# Side-chain recognition between a nanobody and an NTF2-like domain

The target is the YchJ-like middle NTF2-like domain-containing protein from Micrococcales.

Target sequence: MFSDMANRDAADSRDSIATAEGLMRSRFEAYRDGDAAWVLRSWHPSTRPSEVDLGDGPTWRRLQIVDTVAGGEGDTEGVVEFRASYMDDGVAGVMQERSRFVRESGRWFYLDGVVR

Starting nanobody, numbered sequentially along the chain: QVQLVESGGGMVQPGGSLRLSCAASGFTFKNYVDSWVRRAPGKGPEWVSDITAIDGDTWYADSVKGRFTISRDNAKNTLYLQMNSLKPEDTALYYCARRISRGLNLRTHWGQGTQVTVSS

Every structure and every change in binding described here is a prediction, not a measurement.

## 1. N31F and G103Q

Should the binder carry N31F in CDR1 and G103Q in CDR3, its affinity is predicted to fall. Glycine offers only a backbone hydrogen bond to target Y110, whereas glutamine bonds to target R27, E97 and S99. Phenylalanine, however, forfeits the asparagine's hydrogen bonds to the target backbone at G113 and V115. That loss may outweigh the gain, although neither substitution is isolated. The starting design remains the template, the basis for the next candidate.

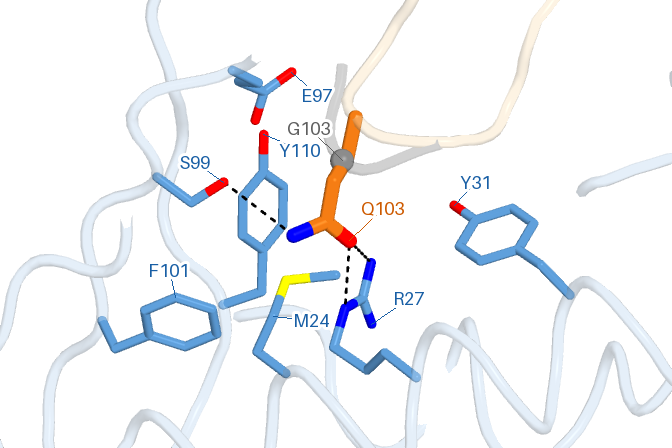
G103Q near target R27, E97, S99 and Y110, with the old residue gray, the new one orange and target residues blue. Here and below, any dashes link polar atoms that lie close in one sampled model; the text follows the consensus of the predictions, so the two can differ.

## 2. I54R, D55G and L106M

Where I54R and D55G are made in CDR2, with L106M in CDR3, predicted affinity is roughly preserved. Arginine gives up the isoleucine's contact with target V114, and position 55 has no stable partner before or after. Methionine, like leucine, lies against target P58, W60 and Y86, suggesting that either hydrophobic chain suits this patch. The template is unchanged.

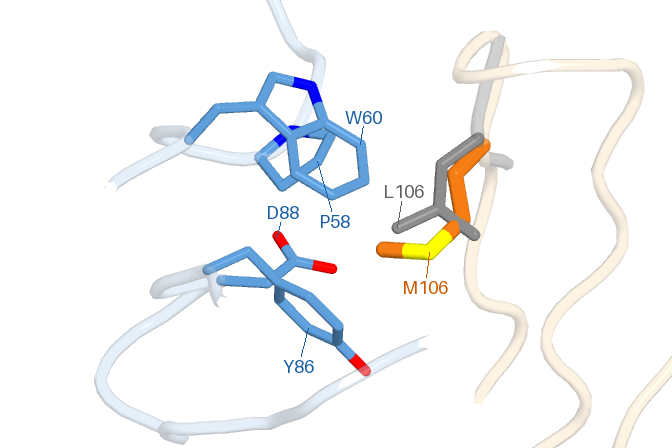
L106M beside target P58, W60, Y86 and D88.

## 3. S101H and G103S

Grafting S101H and G103S onto the template's CDR3 improves its modelled grip on the target. Histidine keeps the contact with target M95 and also reaches V115. Serine 103 trades the glycine's backbone bond for a hydrogen bond to target R27 and nestles among target Y31, W43 and Y110. Together these contacts appear to outweigh a lost salt bridge between binder D57 and target R116. This candidate becomes the template.

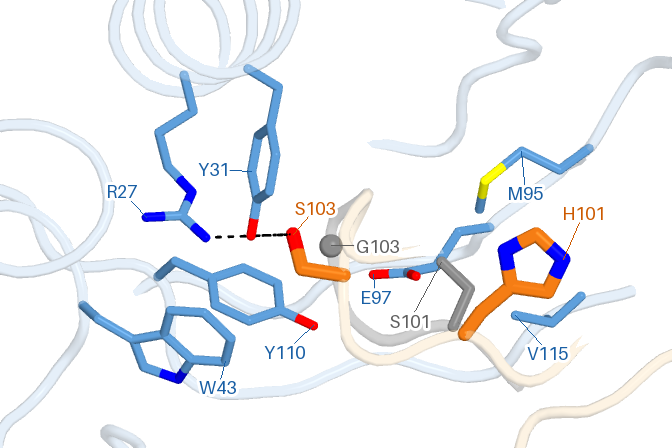
S101H and G103S among target R27, Y31, W43, M95, Y110 and V115.

## 4. L104V

Modelling suggests that, upon L104V in CDR3, the binder loses much of its affinity. Leucine occupies a hydrophobic pocket formed by target F28, Y31, W60, F82 and M95. With valine, no reliable binding arrangement emerges. Shorter and branched closer to the backbone, valine probably cannot fill the pocket. The template keeps leucine.

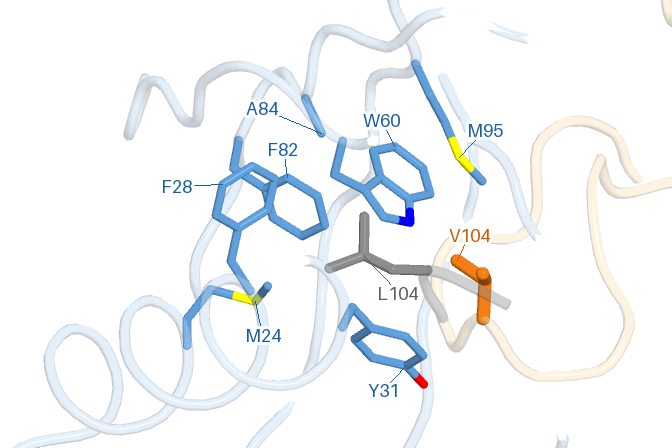
L104V among target F28, Y31, W60, F82 and M95.

## 5. D55Y and D57S

Per the model, binding after D55Y and D57S in CDR2 moves sharply downward. In the template, D55 only grazes target R116 and D57 has no lasting contact. Neither replacement finds a partner, and the binder shifts on the target. So little lost contact does not explain so large a decline. Neither substitution is kept.

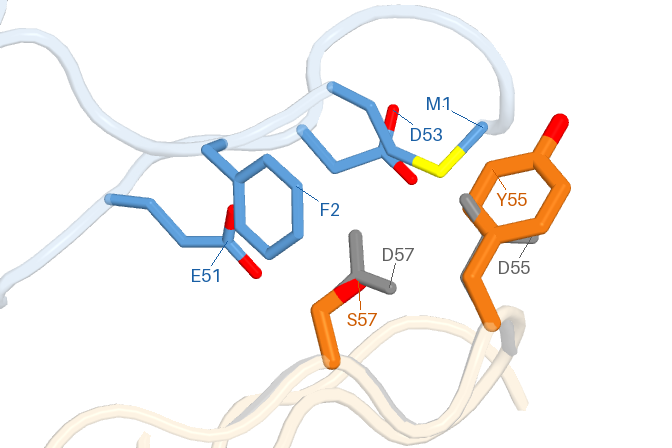
D55Y and D57S with target M1, F2, E51 and D53, the old binder overlaid on the new pose.

## 6. S103R

Scoring S103R suggests far poorer predicted binding. The serine bonds to target R27 within a niche lined by aromatic rings, while the arginine variant cannot be placed with confidence. Crowding is a plausible cause, as is a positive charge brought close to target R27. The template stands.

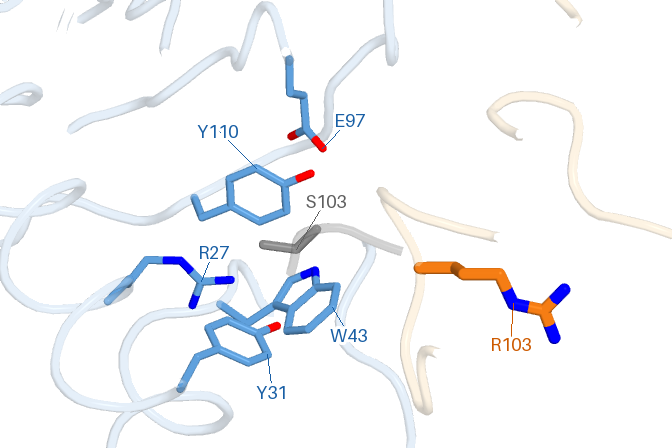
S103R overlaid on the earlier design's pose, near target R27, Y31, W43, E97 and Y110.

## 7. S103I

Should the binder carry S103I, its affinity is expected to fall steeply. Isoleucine removes the hydroxyl that can bond to target R27, and the complex becomes uncertain. Although target Y31, W43 and Y110 offer nonpolar surface, their niche seems ill suited to a bulky, branched side chain. Serine stays.

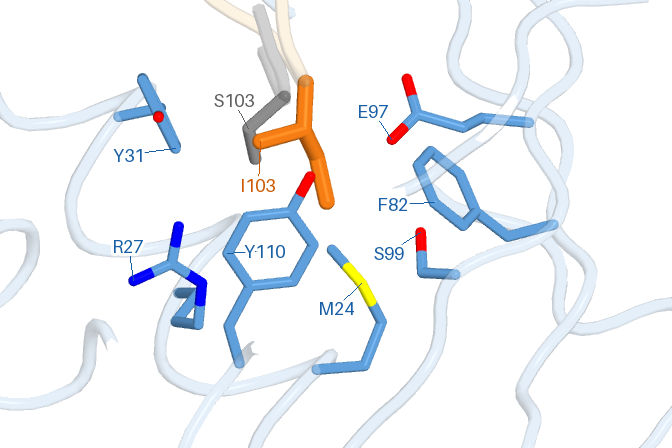
S103I among target M24, R27, Y31, F82 and Y110.

## 8. D55N

Where D55N is made, computed affinity drops a long way. The substitution preserves shape but removes a negative charge at the edge of target R116, and no dependable complex results. Lost attraction is a doubtful explanation, since candidate 2 sheds the same charge without net harm. The contacts leave this result unexplained, and the template is retained.

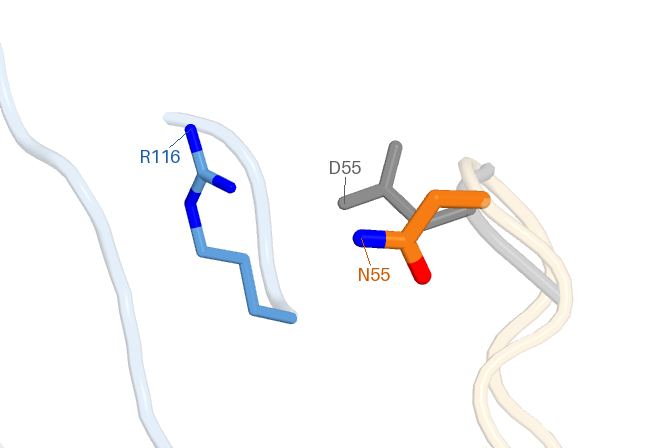
D55N overlaid on the earlier design's pose, beside target R116.

## 9. V33N, R99Y and L106D

Grafting V33N onto CDR1, with R99Y and L106D in CDR3, greatly loosens the predicted grip. In the template, V33 touches target V115, R99 hydrogen-bonds to target Y86, and L106 rests on target P58 and Y86. The candidate has no well-defined position on the target. Putting polar groups against nonpolar surfaces is probably costly, but the effects cannot be separated. All three substitutions are dropped.

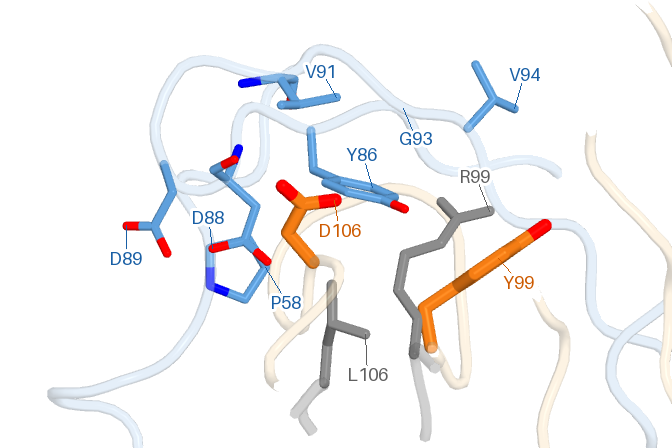
R99Y and L106D overlaid on the earlier design's pose, near target P58, Y86, D88 and V94.

## 10. R99M

Modelling suggests that, upon R99M alone, the binder loses a great deal of affinity. The arginine's hydrogen bond to target Y86 disappears, and methionine forms no persistent contact in its place. Length and flexibility seem insufficient here without the charged, hydrogen-bonding tip. The template keeps arginine.

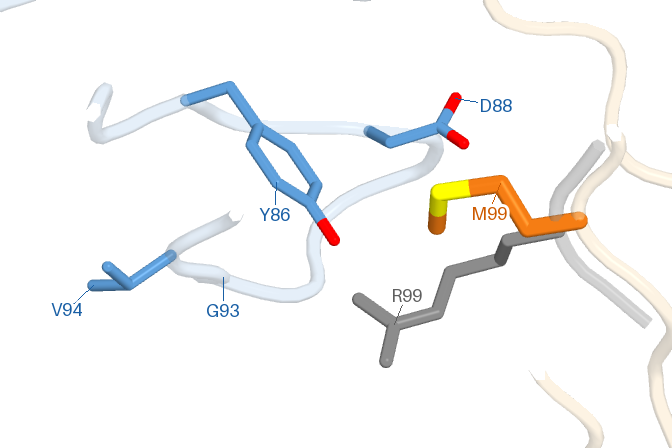
R99M near target Y86, D88, G93 and V94.

## 11. V33T, D55Y and R107K

Per the model, binding after V33T, D55Y and R107K, one in each CDR, moves upward. Tyrosine lies against target V114 and R116, where aspartate merely brushed R116. Threonine makes lighter contact with target V115 than valine did, and position 107 has no stable partner either way. Binder framework residues V37 and P45 gain contacts with target V91 and G90, respectively.

The broad ring plausibly helps, but it is not isolated, and D55Y also appears in the much poorer candidate 5. All three substitutions enter the template.

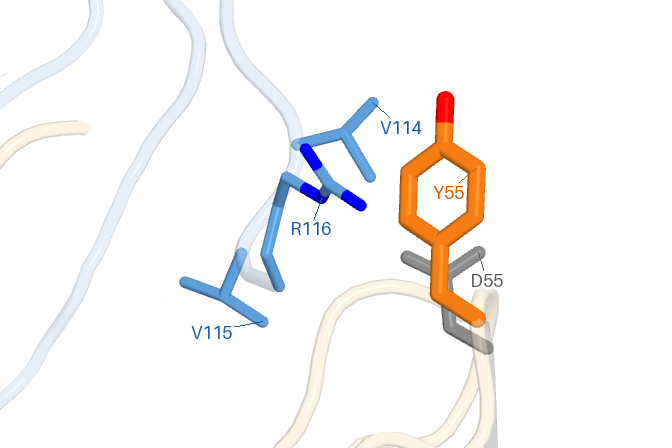
D55Y beside target V114, V115 and R116.

## 12. S103T, L104F and L106H

Scoring S103T, L104F and L106H together suggests much poorer modelled binding. These CDR3 substitutions replace the serine bonded to target R27 and Y31, the leucine in the hydrophobic pocket, and the leucine on target P58, W60 and Y86. No trustworthy complex is obtained. Each new side chain is larger, so crowding is possible, though none can be singled out. The template is unchanged.

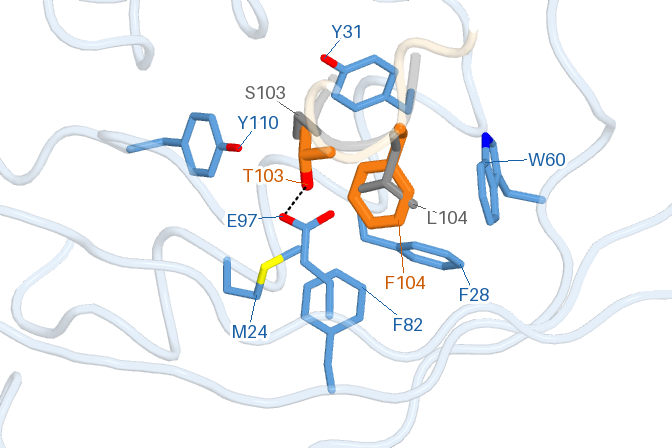
S103T and L104F among target F28, Y31, W60, F82 and Y110.

## 13. T33W

Should the binder carry T33W in CDR1, its predicted affinity will fall markedly. Threonine scarcely reaches target V115, whereas tryptophan spreads over target Y86, M95 and V115, and binder R99 gains a salt bridge to target D88. Yet binder W59 and W110 lose hydrogen bonds to target R116 and D89, and binder N105 leaves target Y31. The large ring may win local contact by unsettling the wider interface. Threonine stays.

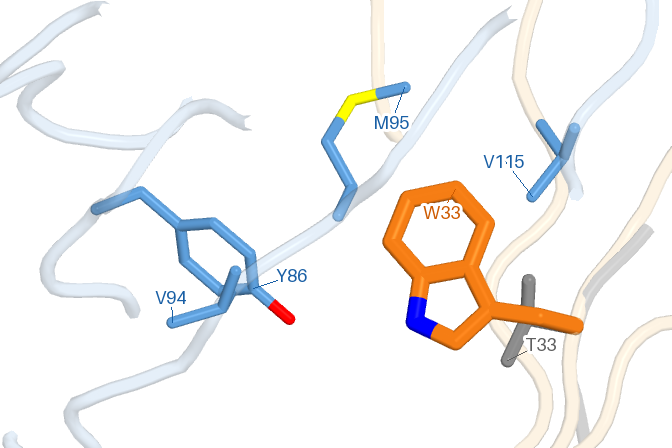
T33W near target Y86, V94, M95 and V115.

## 14. S103I

Where S103I is made on the present template, computed affinity slips severely. The serine here bonds to both target R27 and Y31, which an isoleucine side chain cannot do, and the binder's placement is again uncertain. The same result on two templates points to a local mismatch, and the substitution is discarded.

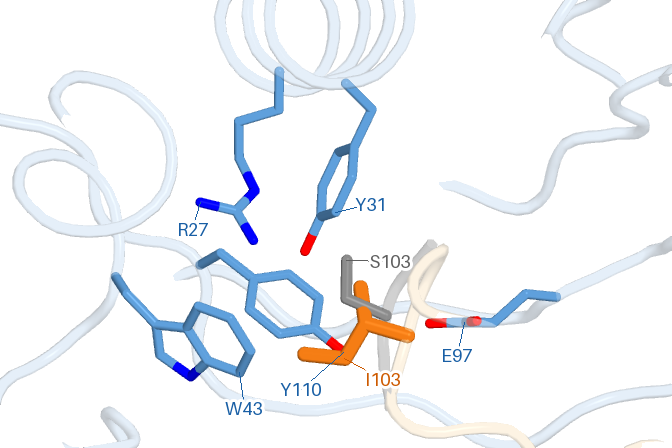
S103I among target R27, Y31, W43, E97 and Y110.

## 15. N31I, D50N and S103R

Grafting N31I, D50N and S103R onto the template, one in each CDR, drastically loosens its expected grip. Isoleucine lacks the amide suited to bonding with the target backbone at G113 and V115, while binder D50 only skims target V94. The new contacts cannot be read reliably. Given candidate 6, S103R could account for the loss by itself, so little is learned about the other two. The template stands.

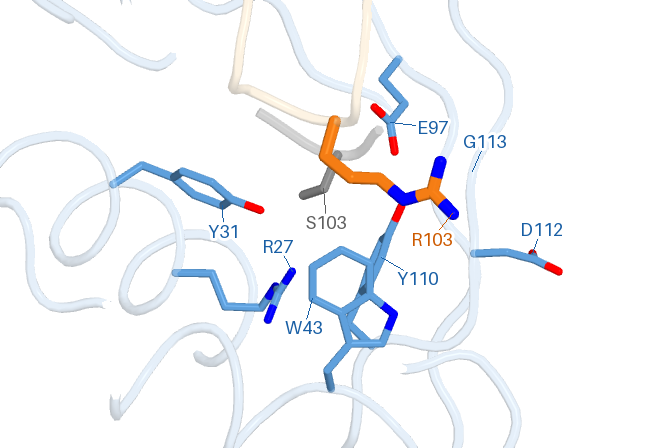
S103R near target R27, Y31, W43, Y110 and D112.

## 16. L106M

Modelling suggests that, upon L106M alone, the binder gains affinity. Methionine keeps the leucine's contacts with target P58 and Y86 and exchanges W60 for D88. Nearby, binder R99 forms a salt bridge with target D88, and binder L104 gains a backbone hydrogen bond to target W60 and contact with M95.

The unbranched chain may let CDR3 settle more closely. In candidate 2, the accompanying substitutions or the different template could have masked this benefit. L106M joins the template.

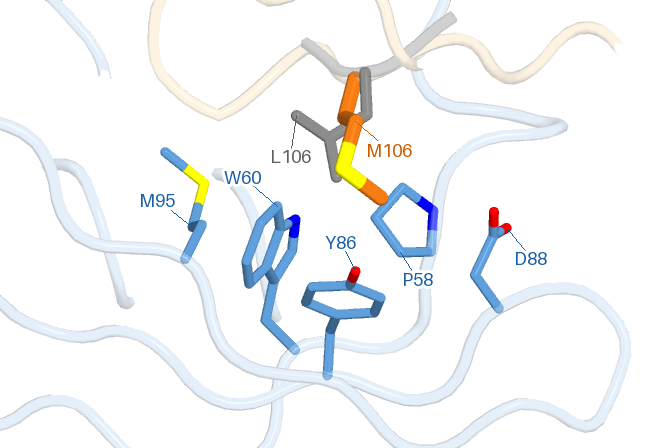
L106M beside target P58, W60, Y86, D88 and M95.

## 17. S103G

Per the model, binding after S103G moves neither up nor down appreciably. Glycine loses the hydrogen bonds to target R27 and Y31 and makes only glancing contact with the niche. Binder N105 and the backbone of L104 now bond to target Y31, perhaps in compensation. Small size therefore seems to matter more than the hydroxyl. The template keeps serine.

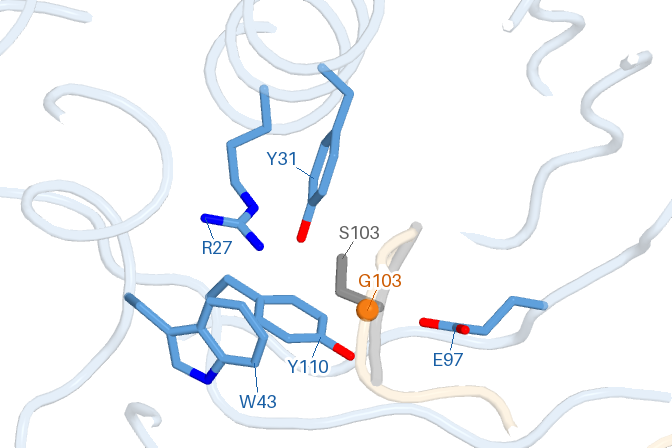
S103G among target R27, Y31, W43, E97 and Y110.

## 18. Y55F

Scoring Y55F in CDR2 suggests essentially unchanged predicted binding. Phenylalanine covers target V114 and R116 as tyrosine does, implying that the ring supplies the contact and the hydroxyl is dispensable. The template keeps tyrosine.

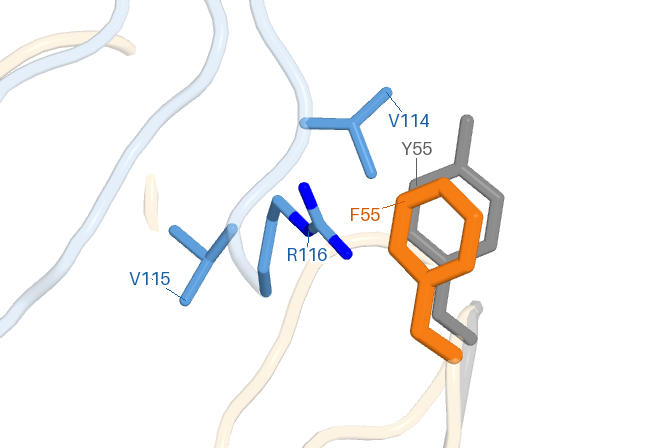
Y55F beside target V114, V115 and R116.

## The resulting design and the target's preferences

Candidate 16 is the best overall. It carries V33T, D55Y, S101H, G103S, L106M and R107K, has a confidently modelled interface, and is predicted to bind far better than the starting design.

Final sequence: QVQLVESGGGMVQPGGSLRLSCAASGFTFKNYTDSWVRRAPGKGPEWVSDITAIYGDTWYADSVKGRFTISRDNAKNTLYLQMNSLKPEDTALYYCARRIHRSLNMKTHWGQGTQVTVSS

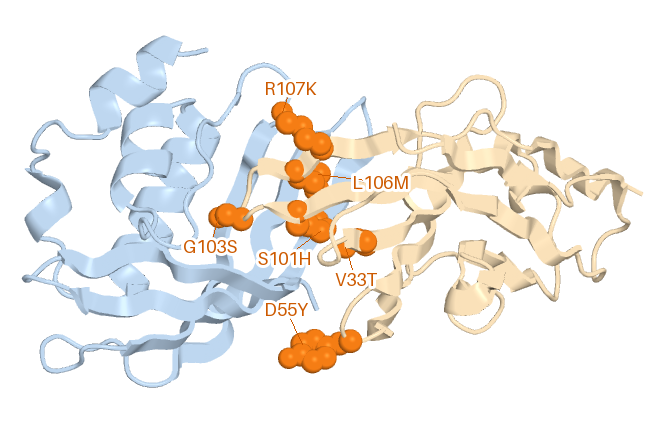
The final complex, with the target pale blue, the binder pale orange and side chains that differ from the start as orange spheres.

The predictions favor an interface carried by the binder's CDR3. Position 104 calls for leucine in the pocket of target F28, Y31, W60, F82 and M95. Position 103 calls for serine or glycine, and position 99 for arginine, which engages target Y86 and D88. Methionine is preferred to leucine at 106, against target P58 and Y86. Histidine at 101 spans target M95 and V115, though its contribution is not isolated.

Along the target's C-terminal stretch, the favored designs keep binder N31 bonded to the backbone, a modest side chain at 33, and D57 available to target R116. An aromatic ring at 55 fits over target V114 and R116, at least alongside binder T33 and K107. Support for N31 and D57 comes only from combined substitutions.

In the binder, the predictions argue against valine at 104, arginine or isoleucine at 103, methionine at 99, asparagine at 55 and tryptophan at 33. They favor side chains sized to their sites, which add contact without displacing the rest of the interface.